The binder covers a surface made of a partly hydrophobic helix, a neighboring strand and a loop bearing aromatic side chains. That surface belongs to the target, a bacterial polymerase beta nucleotidyltransferase domain-containing protein.

Target sequence: MINKMILKKQGILNEIESYIKVLKNNKIYPKKIILYGSFAKGSTHPYSDIDIAVISDQFGKDEIEELMKLARLTIDVSNRIEAIPLTNDNLKLKYHSLIGEINKYGKIIYQA

Starting minibinder, 63 residues: MTKEQKIILAAKAKRQFGIFSDVISKEDEEALKKMSKKEREEFEKEFEKKVKKFNKKLKEILQ

Predicted structure:
């Protein structure tokens, strides 16, 4: 279970909030954002990346362009955020190791 | 973008693609078990197109 106080103390929520503003300014409207990886599992160190899944119905049309845009939009906001674009259909994949991790340990940190 | 920003973007994009390519290259395990040889070959061809597109975009960033 993620302790919100730890996330706030490390400035993670502030970085994600800034990223959401940049996404919206670029006409990307997340339905939700799910934190996964080391921060979701509580196994962080000072150089841990902030792994997030950005969920939107806008994704799934050109996966490579969507990935590149999410990466480009982190550049002026955060060195730590690493974002992947997912659809709600992606979250329904059974027996997929990453999706299983997100569904089991992921923390919804933003929901429109 | 500055030269330093291009290097950072390229590094981020490579890490994110590694994670994301697992999503797009690994269908639901039950679906994978049901694929015929022809279906699997078509799946592999589509995945290779995405890898090629990513590598092209990465080159463009670093130019």
């Amino acid at each position: 279970m993620i302790n919100k106080m730890i996330l706030k103390k490390q400035g993670i929520l502030n970085e994600i909030e800034s990223y959401i503003k940049v996404l919206k300014n670029n006409k990307i409207y997340p339905k939700k954002i799910i934190l996964y990886g080391s921060f979701a599992k509580g196994s962080t160190h000072p150089y841990s990346d902030i792994d997030i899944a950005v969920i939107s119905d806008q994704f799934g049309k050109d996966e490579i362009e969507e990935l590149m845009k999410l990466a480009r939009l982190t550049i002026d906001v955060s060195n730590r955020i690493e974002a992947i674009p997912l659809t709600n259909d992606n979250l329904k994949l059974k027996y997929h190791s990453l999706i299983g991790e997100i569904n089991k340990y992921g923390k919804i940190i933003y929901q429109a | 973008m500055t030269k330093e920003q291009k290097i950072i973007l390229a590094a981020k994009a490579k890490r994110q693609f590694g994670i994301f390519s697992d999503v797009i290259s690994k269908e639901d395990e039950e679906a994978l078990k049901k694929m015929s040889k022809k279906e699997r070959e078509e799946f592999e061809k589509e995945f290779e197109k995405k890898v090629k597109k990513f590598n092209k975009k990465l080159k463009e960033i670093l130019q």

None of these binders has been made or tested, so structures and binding effects alike are predictions. Each mutant is built on and compared with the incumbent, the best design so far. Residues are the binder's unless marked as the target's.

Would Lys57Arg make the binder better?

Prediction: Probably not; it looks unchanged. In helix 3, either side chain forms a salt bridge with target Glu65 and rests on target Met68, so the two long, positive residues seem interchangeable. The starting design stays.

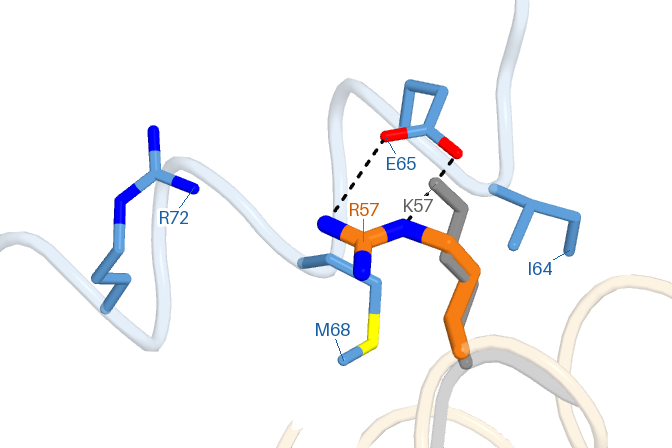
Lys57Arg near target Glu65 and Met68, with the old side chain gray, the new one orange and target residues blue. In every panel, a dashed line is a polar contact in that particular model; the text follows the consensus of the predictions, so the two can differ.

For binding to the target, is Gln16Met + Lys26Pro an upgrade or a downgrade?

Prediction: An upgrade. In helix 1, Met16 gives up glutamine's hydrogen bond to the target Ala83 backbone, but keeps its packing partners and adds target Leu70 and Ala71. A nonpolar chain plausibly suits that patch. In the loop, Lys26 only grazes target His96, and Pro26 has no lasting contact. Neither mutation can be credited alone, and both enter the incumbent.

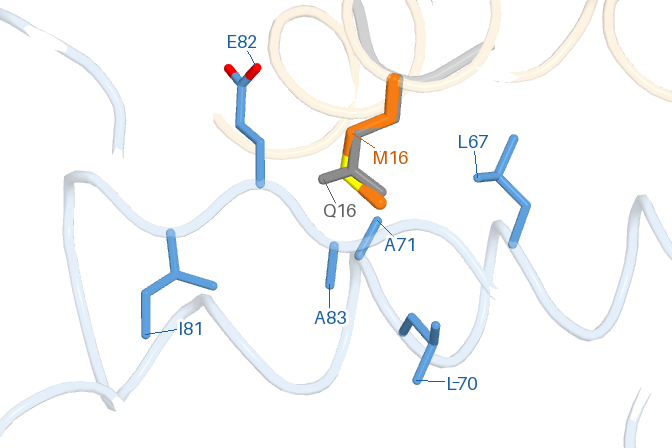
Gln16Met among target Leu67, Leu70, Ala71 and Ala83.

Should I expect Arg15Asn + Lys50Asn to boost binding?

Prediction: No, expect a decline. In helix 1, Arg15's salt bridge to target Glu82 becomes a hydrogen bond. In helix 3, position 50 still touches target Ile64 but loses its bridge to target Glu63. Removing positive charges beside these acids probably explains the cost.

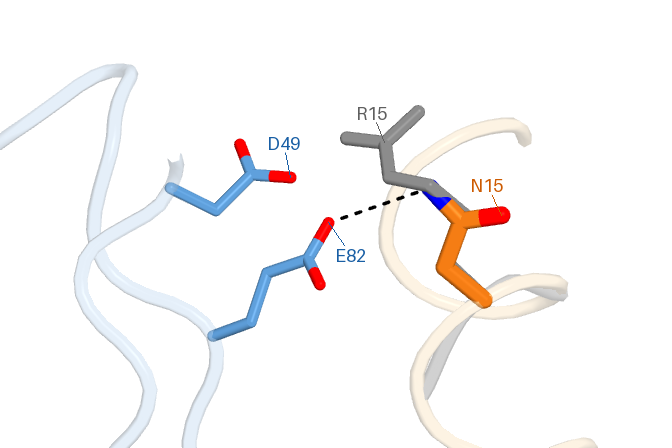
Arg15Asn beside target Asp49 and Glu82.

True or false: the Phe20Leu mutant would outperform the incumbent in binding the target.

Prediction: False, the two would tie. Phe20 in helix 1 lies against target Glu63, Leu67, Ile84 and Pro85, of which leucine keeps only Leu67. Gains elsewhere, including a bridge from Lys53 to target Glu65, may compensate. Phe20 stays.

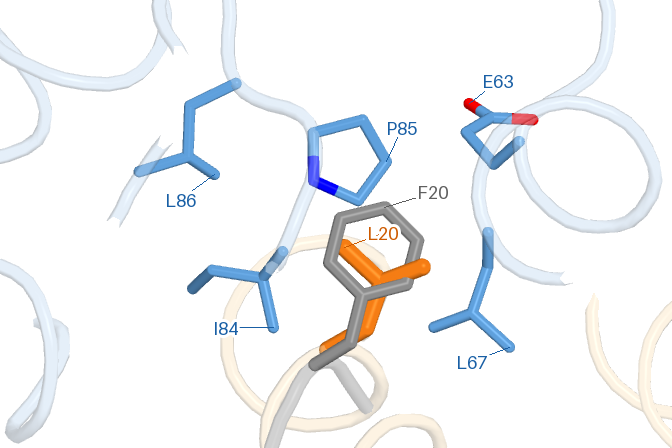
Phe20Leu with target Glu63, Leu67, Ile84 and Pro85.

Would Val23Thr + Lys50Asn improve the binder?

Prediction: Probably not; it looks worse. In helix 1, Val23 touches target Leu86 and Asn90, whereas Thr23 sits among target Ile84, Leu86, Leu98 and Ile99, perhaps too greasy a setting for a hydroxyl. Asn50 again forfeits the bridge to target Glu63, so either mutation could be responsible.

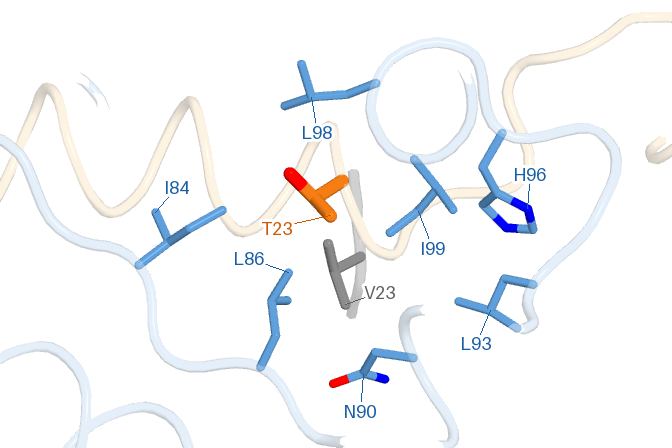
Val23Thr among target Ile84, Leu86, Asn90, Leu98 and Ile99.

Is Leu9Glu + Arg15His an upgrade or a downgrade for binding?

Prediction: A large downgrade. In helix 1, Leu9 nestles against target Ala71, Arg72 and Ile75, and Arg15 pairs with target Glu82. Neither replacement holds a steady contact, and the binder shifts on the target. Losing a hydrophobic anchor and a salt bridge together may be what dislodges it.

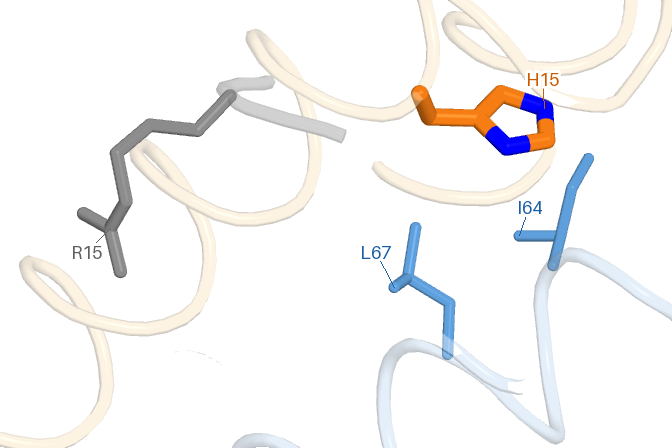
Arg15His with target Ile64 and Leu67, the old binder laid onto the new pose.

Should I expect Leu9Phe + Glu29Asn to strengthen binding?

Prediction: No, a decline is likely. Phe9 keeps leucine's partners and adds target Met68, but Ala13 loses its own contact with that methionine, suggesting that the ring crowds the site. Position 29 in helix 2 has no stable contact before or after, though an indirect effect remains possible.

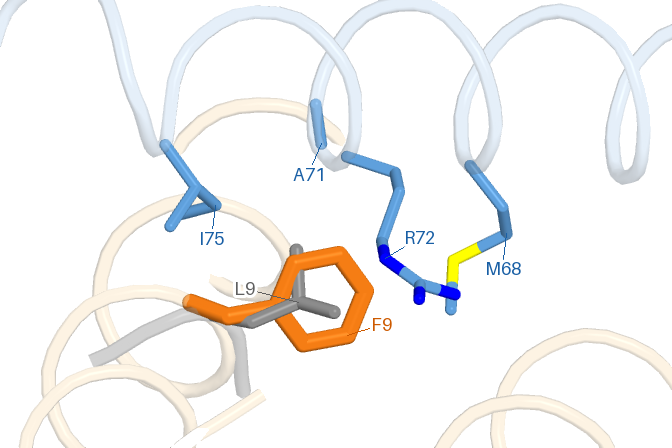
Leu9Phe against target Met68, Ala71, Arg72 and Ile75.

True or false: Gln5Val + Asp22Ser would bind better than the incumbent.

Prediction: False, they would be about level. Early in helix 1, Val5 loses glutamine's hydrogen bond to target Asp76 and only brushes target Ile75. Near the other end, Ser22 keeps a backbone hydrogen bond to target His96 but drops aspartate's bonds to the backbone of target Ser97 and Leu98. The contacts do not explain why this costs so little. Neither mutation is kept.

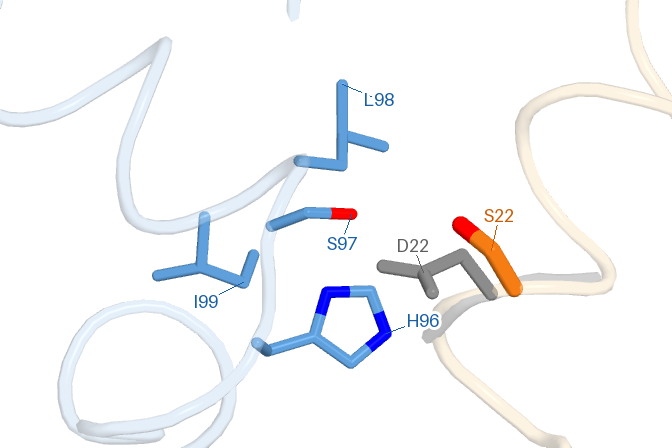
Asp22Ser beside target His96, Ser97 and Leu98.

Would Met35Tyr make the binder better?

Prediction: Probably, yes. Neither side chain at this loop position steadily touches the target, so contacts do not explain the gain. An effect on the binder's own shape is one possibility. Tyr35 joins the incumbent.

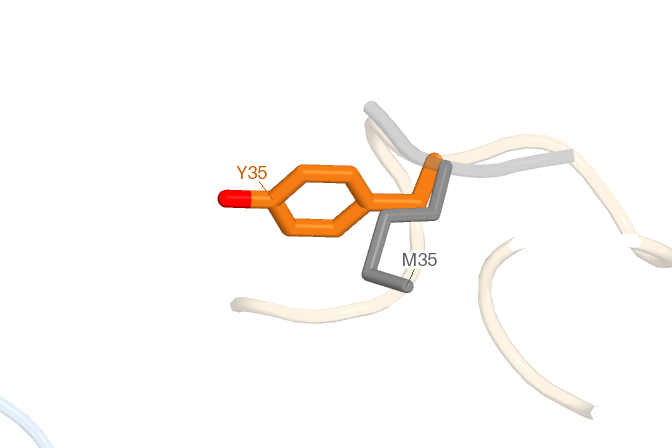
Met35Tyr, with no target residue close enough to be drawn.

For binding, is Glu27Asp + Lys53His an upgrade or a downgrade?

Prediction: A downgrade. Loop residue Glu27 lies against target Tyr95 and His96, while the shorter Asp27 instead hydrogen-bonds to target Ser97 and the target Tyr95 backbone. Asp22 loses its own bonds nearby. In helix 3, His53 still touches target Ile64 but lacks lysine's salt bridge to target Asp62. Either mutation could contribute.

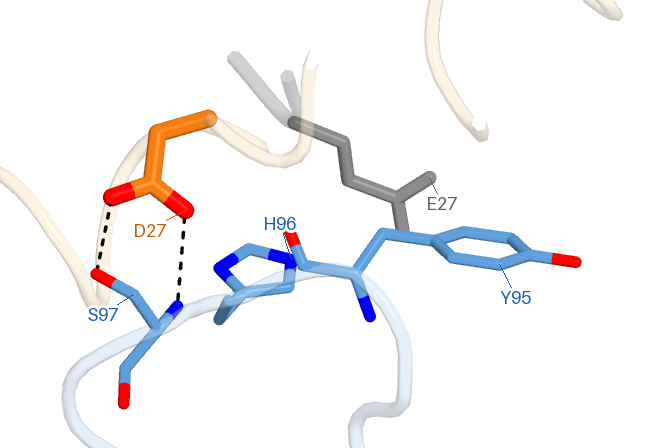
Glu27Asp with target Tyr95, His96 and Ser97, the old binder laid onto the new pose.

Should I expect Asp28Thr to boost binding?

Prediction: No, expect it to weaken. Both versions of this loop residue touch target Tyr95, but Glu27 parts from target His96 and Ala31 from target Tyr95. The branched, neutral threonine may disturb the loop shape that positions these neighbors.

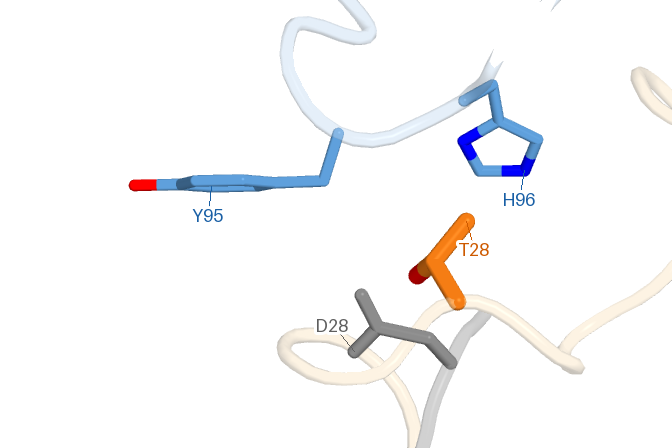
Asp28Thr near target Tyr95 and His96.

True or false: Glu27Asp alone would outperform the incumbent.

Prediction: False, it would underperform. Asp27 again trades packing against target Tyr95 and His96 for hydrogen bonds to target Tyr95 and Ser97. The mutation is thus unfavorable even without His53, perhaps because the new bonds do little more than replace bonds to water.

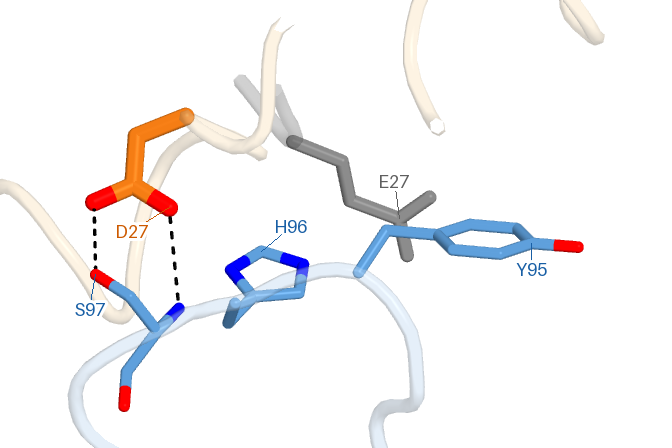
Glu27Asp near target Tyr95, His96 and Ser97, with the old binder superposed on the new pose.

Would Val23Glu make a better binder?

Prediction: Probably not; it looks far worse. Valine's contacts with target Leu86 and Asn90 vanish, and Glu23 merely skims target Ser97. A carboxylate is probably too costly to bury in this largely nonpolar site.

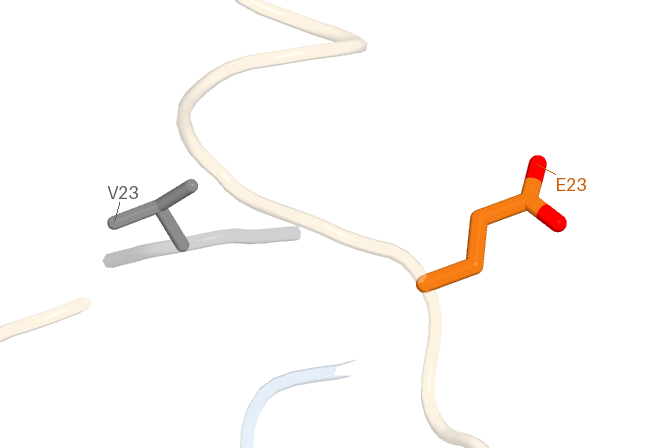
Val23Glu, with the old binder laid onto the new pose and no target residue near enough to be drawn.

Is Asp22Leu + Lys50Asn an upgrade or a downgrade for binding?

Prediction: A downgrade. Leu22 still touches target Leu98, but its side chain cannot accept aspartate's hydrogen bonds from the target backbone. Asn50 again lacks the bridge to target Glu63. Every mutant carrying Asn50 fares worse, which implicates it, although it never appears alone.

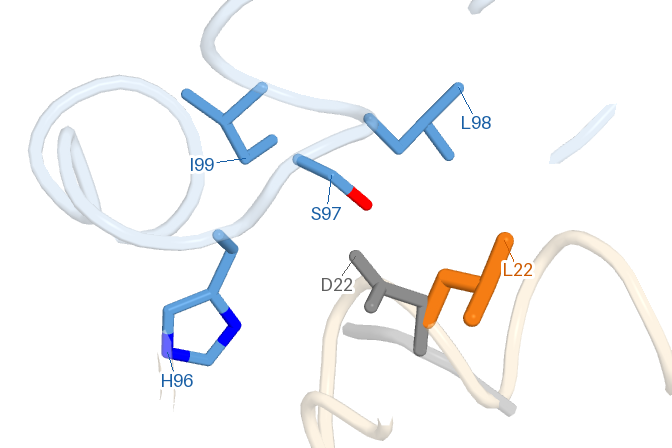
Asp22Leu beside target His96, Ser97 and Leu98.

Should I expect Ile19Val to improve binding?

Prediction: No, expect no change. Both side chains reach from helix 1 to target Tyr36 and Leu98, so isoleucine's extra carbon seems dispensable. Ile19 stays.

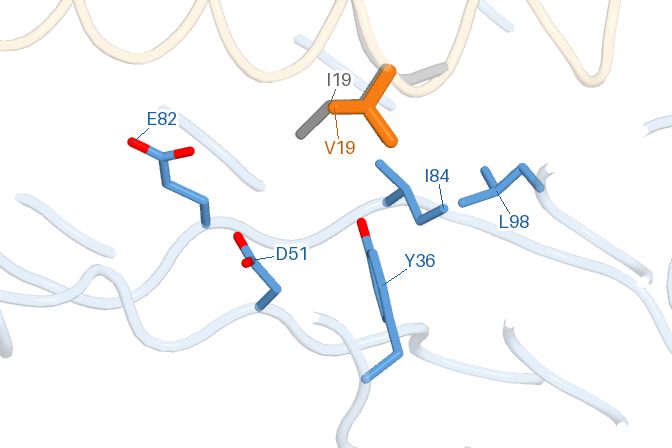
Ile19Val near target Tyr36, Ile84 and Leu98.

True or false: Asp22Arg + Glu27Asp would outperform the incumbent in binding the target.

Prediction: False, the two would tie. Arg22 exchanges aspartate's bonds to the target backbone for a hydrogen bond to target Ser97 and a salt bridge with target Glu101. Asp27 bonds to target Tyr95 and Ser97 as before. Since Glu27Asp alone is unfavorable, Arg22 appears to offset it, possibly through the new bridge. Neither mutation is kept.

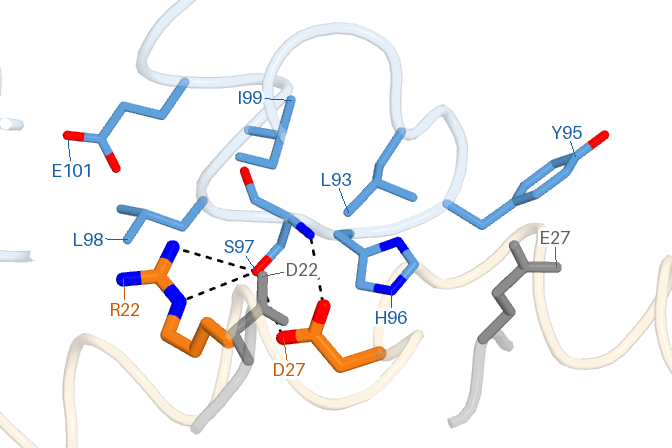
Asp22Arg + Glu27Asp with target Tyr95, Ser97, Leu98 and Glu101.

The best design overall carries Gln16Met + Lys26Pro + Met35Tyr. It is predicted to bind far better than the starting design, with a confidently modelled interface.

Final sequence: MTKEQKIILAAKAKRMFGIFSDVISPEDEEALKKYSKKEREEFEKEFEKKVKKFNKKLKEILQ

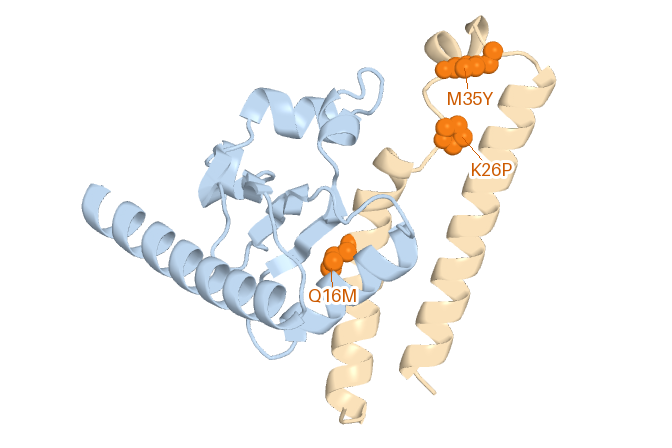
The final complex, with the target pale blue, the binder pale orange and the side chains from Gln16Met + Lys26Pro + Met35Tyr as orange spheres.

The predictions favor a binder whose first helix presents a nonpolar face: leucine at 9 against the target helix, methionine at 16 between that helix and the strand, and valine at 23 beside target Leu86. Positions 19 and 20 tolerate somewhat smaller hydrophobic residues, while Phe17, Phe54 and Ile61, never varied, together cover target Ile64, Leu67 and Met68.

Around this core, the predictions favor positive side chains at 15, 50 and 53, facing target Glu82, Glu63 and Asp62, though that evidence comes from paired mutations. Lysine or arginine serves at 57. Near target Tyr95, Glu27 and Asp28 are preferred, while position 22 seems more forgiving. Pro26 is supported only alongside Met16, and Tyr35 helps without a steady contact.

The clearest things to avoid are glutamate at 23 and the combined loss of Leu9 and Arg15. Shortening Glu27 on its own and placing threonine at 28 are also predicted to weaken binding, and a bulky ring at 9 is suspect.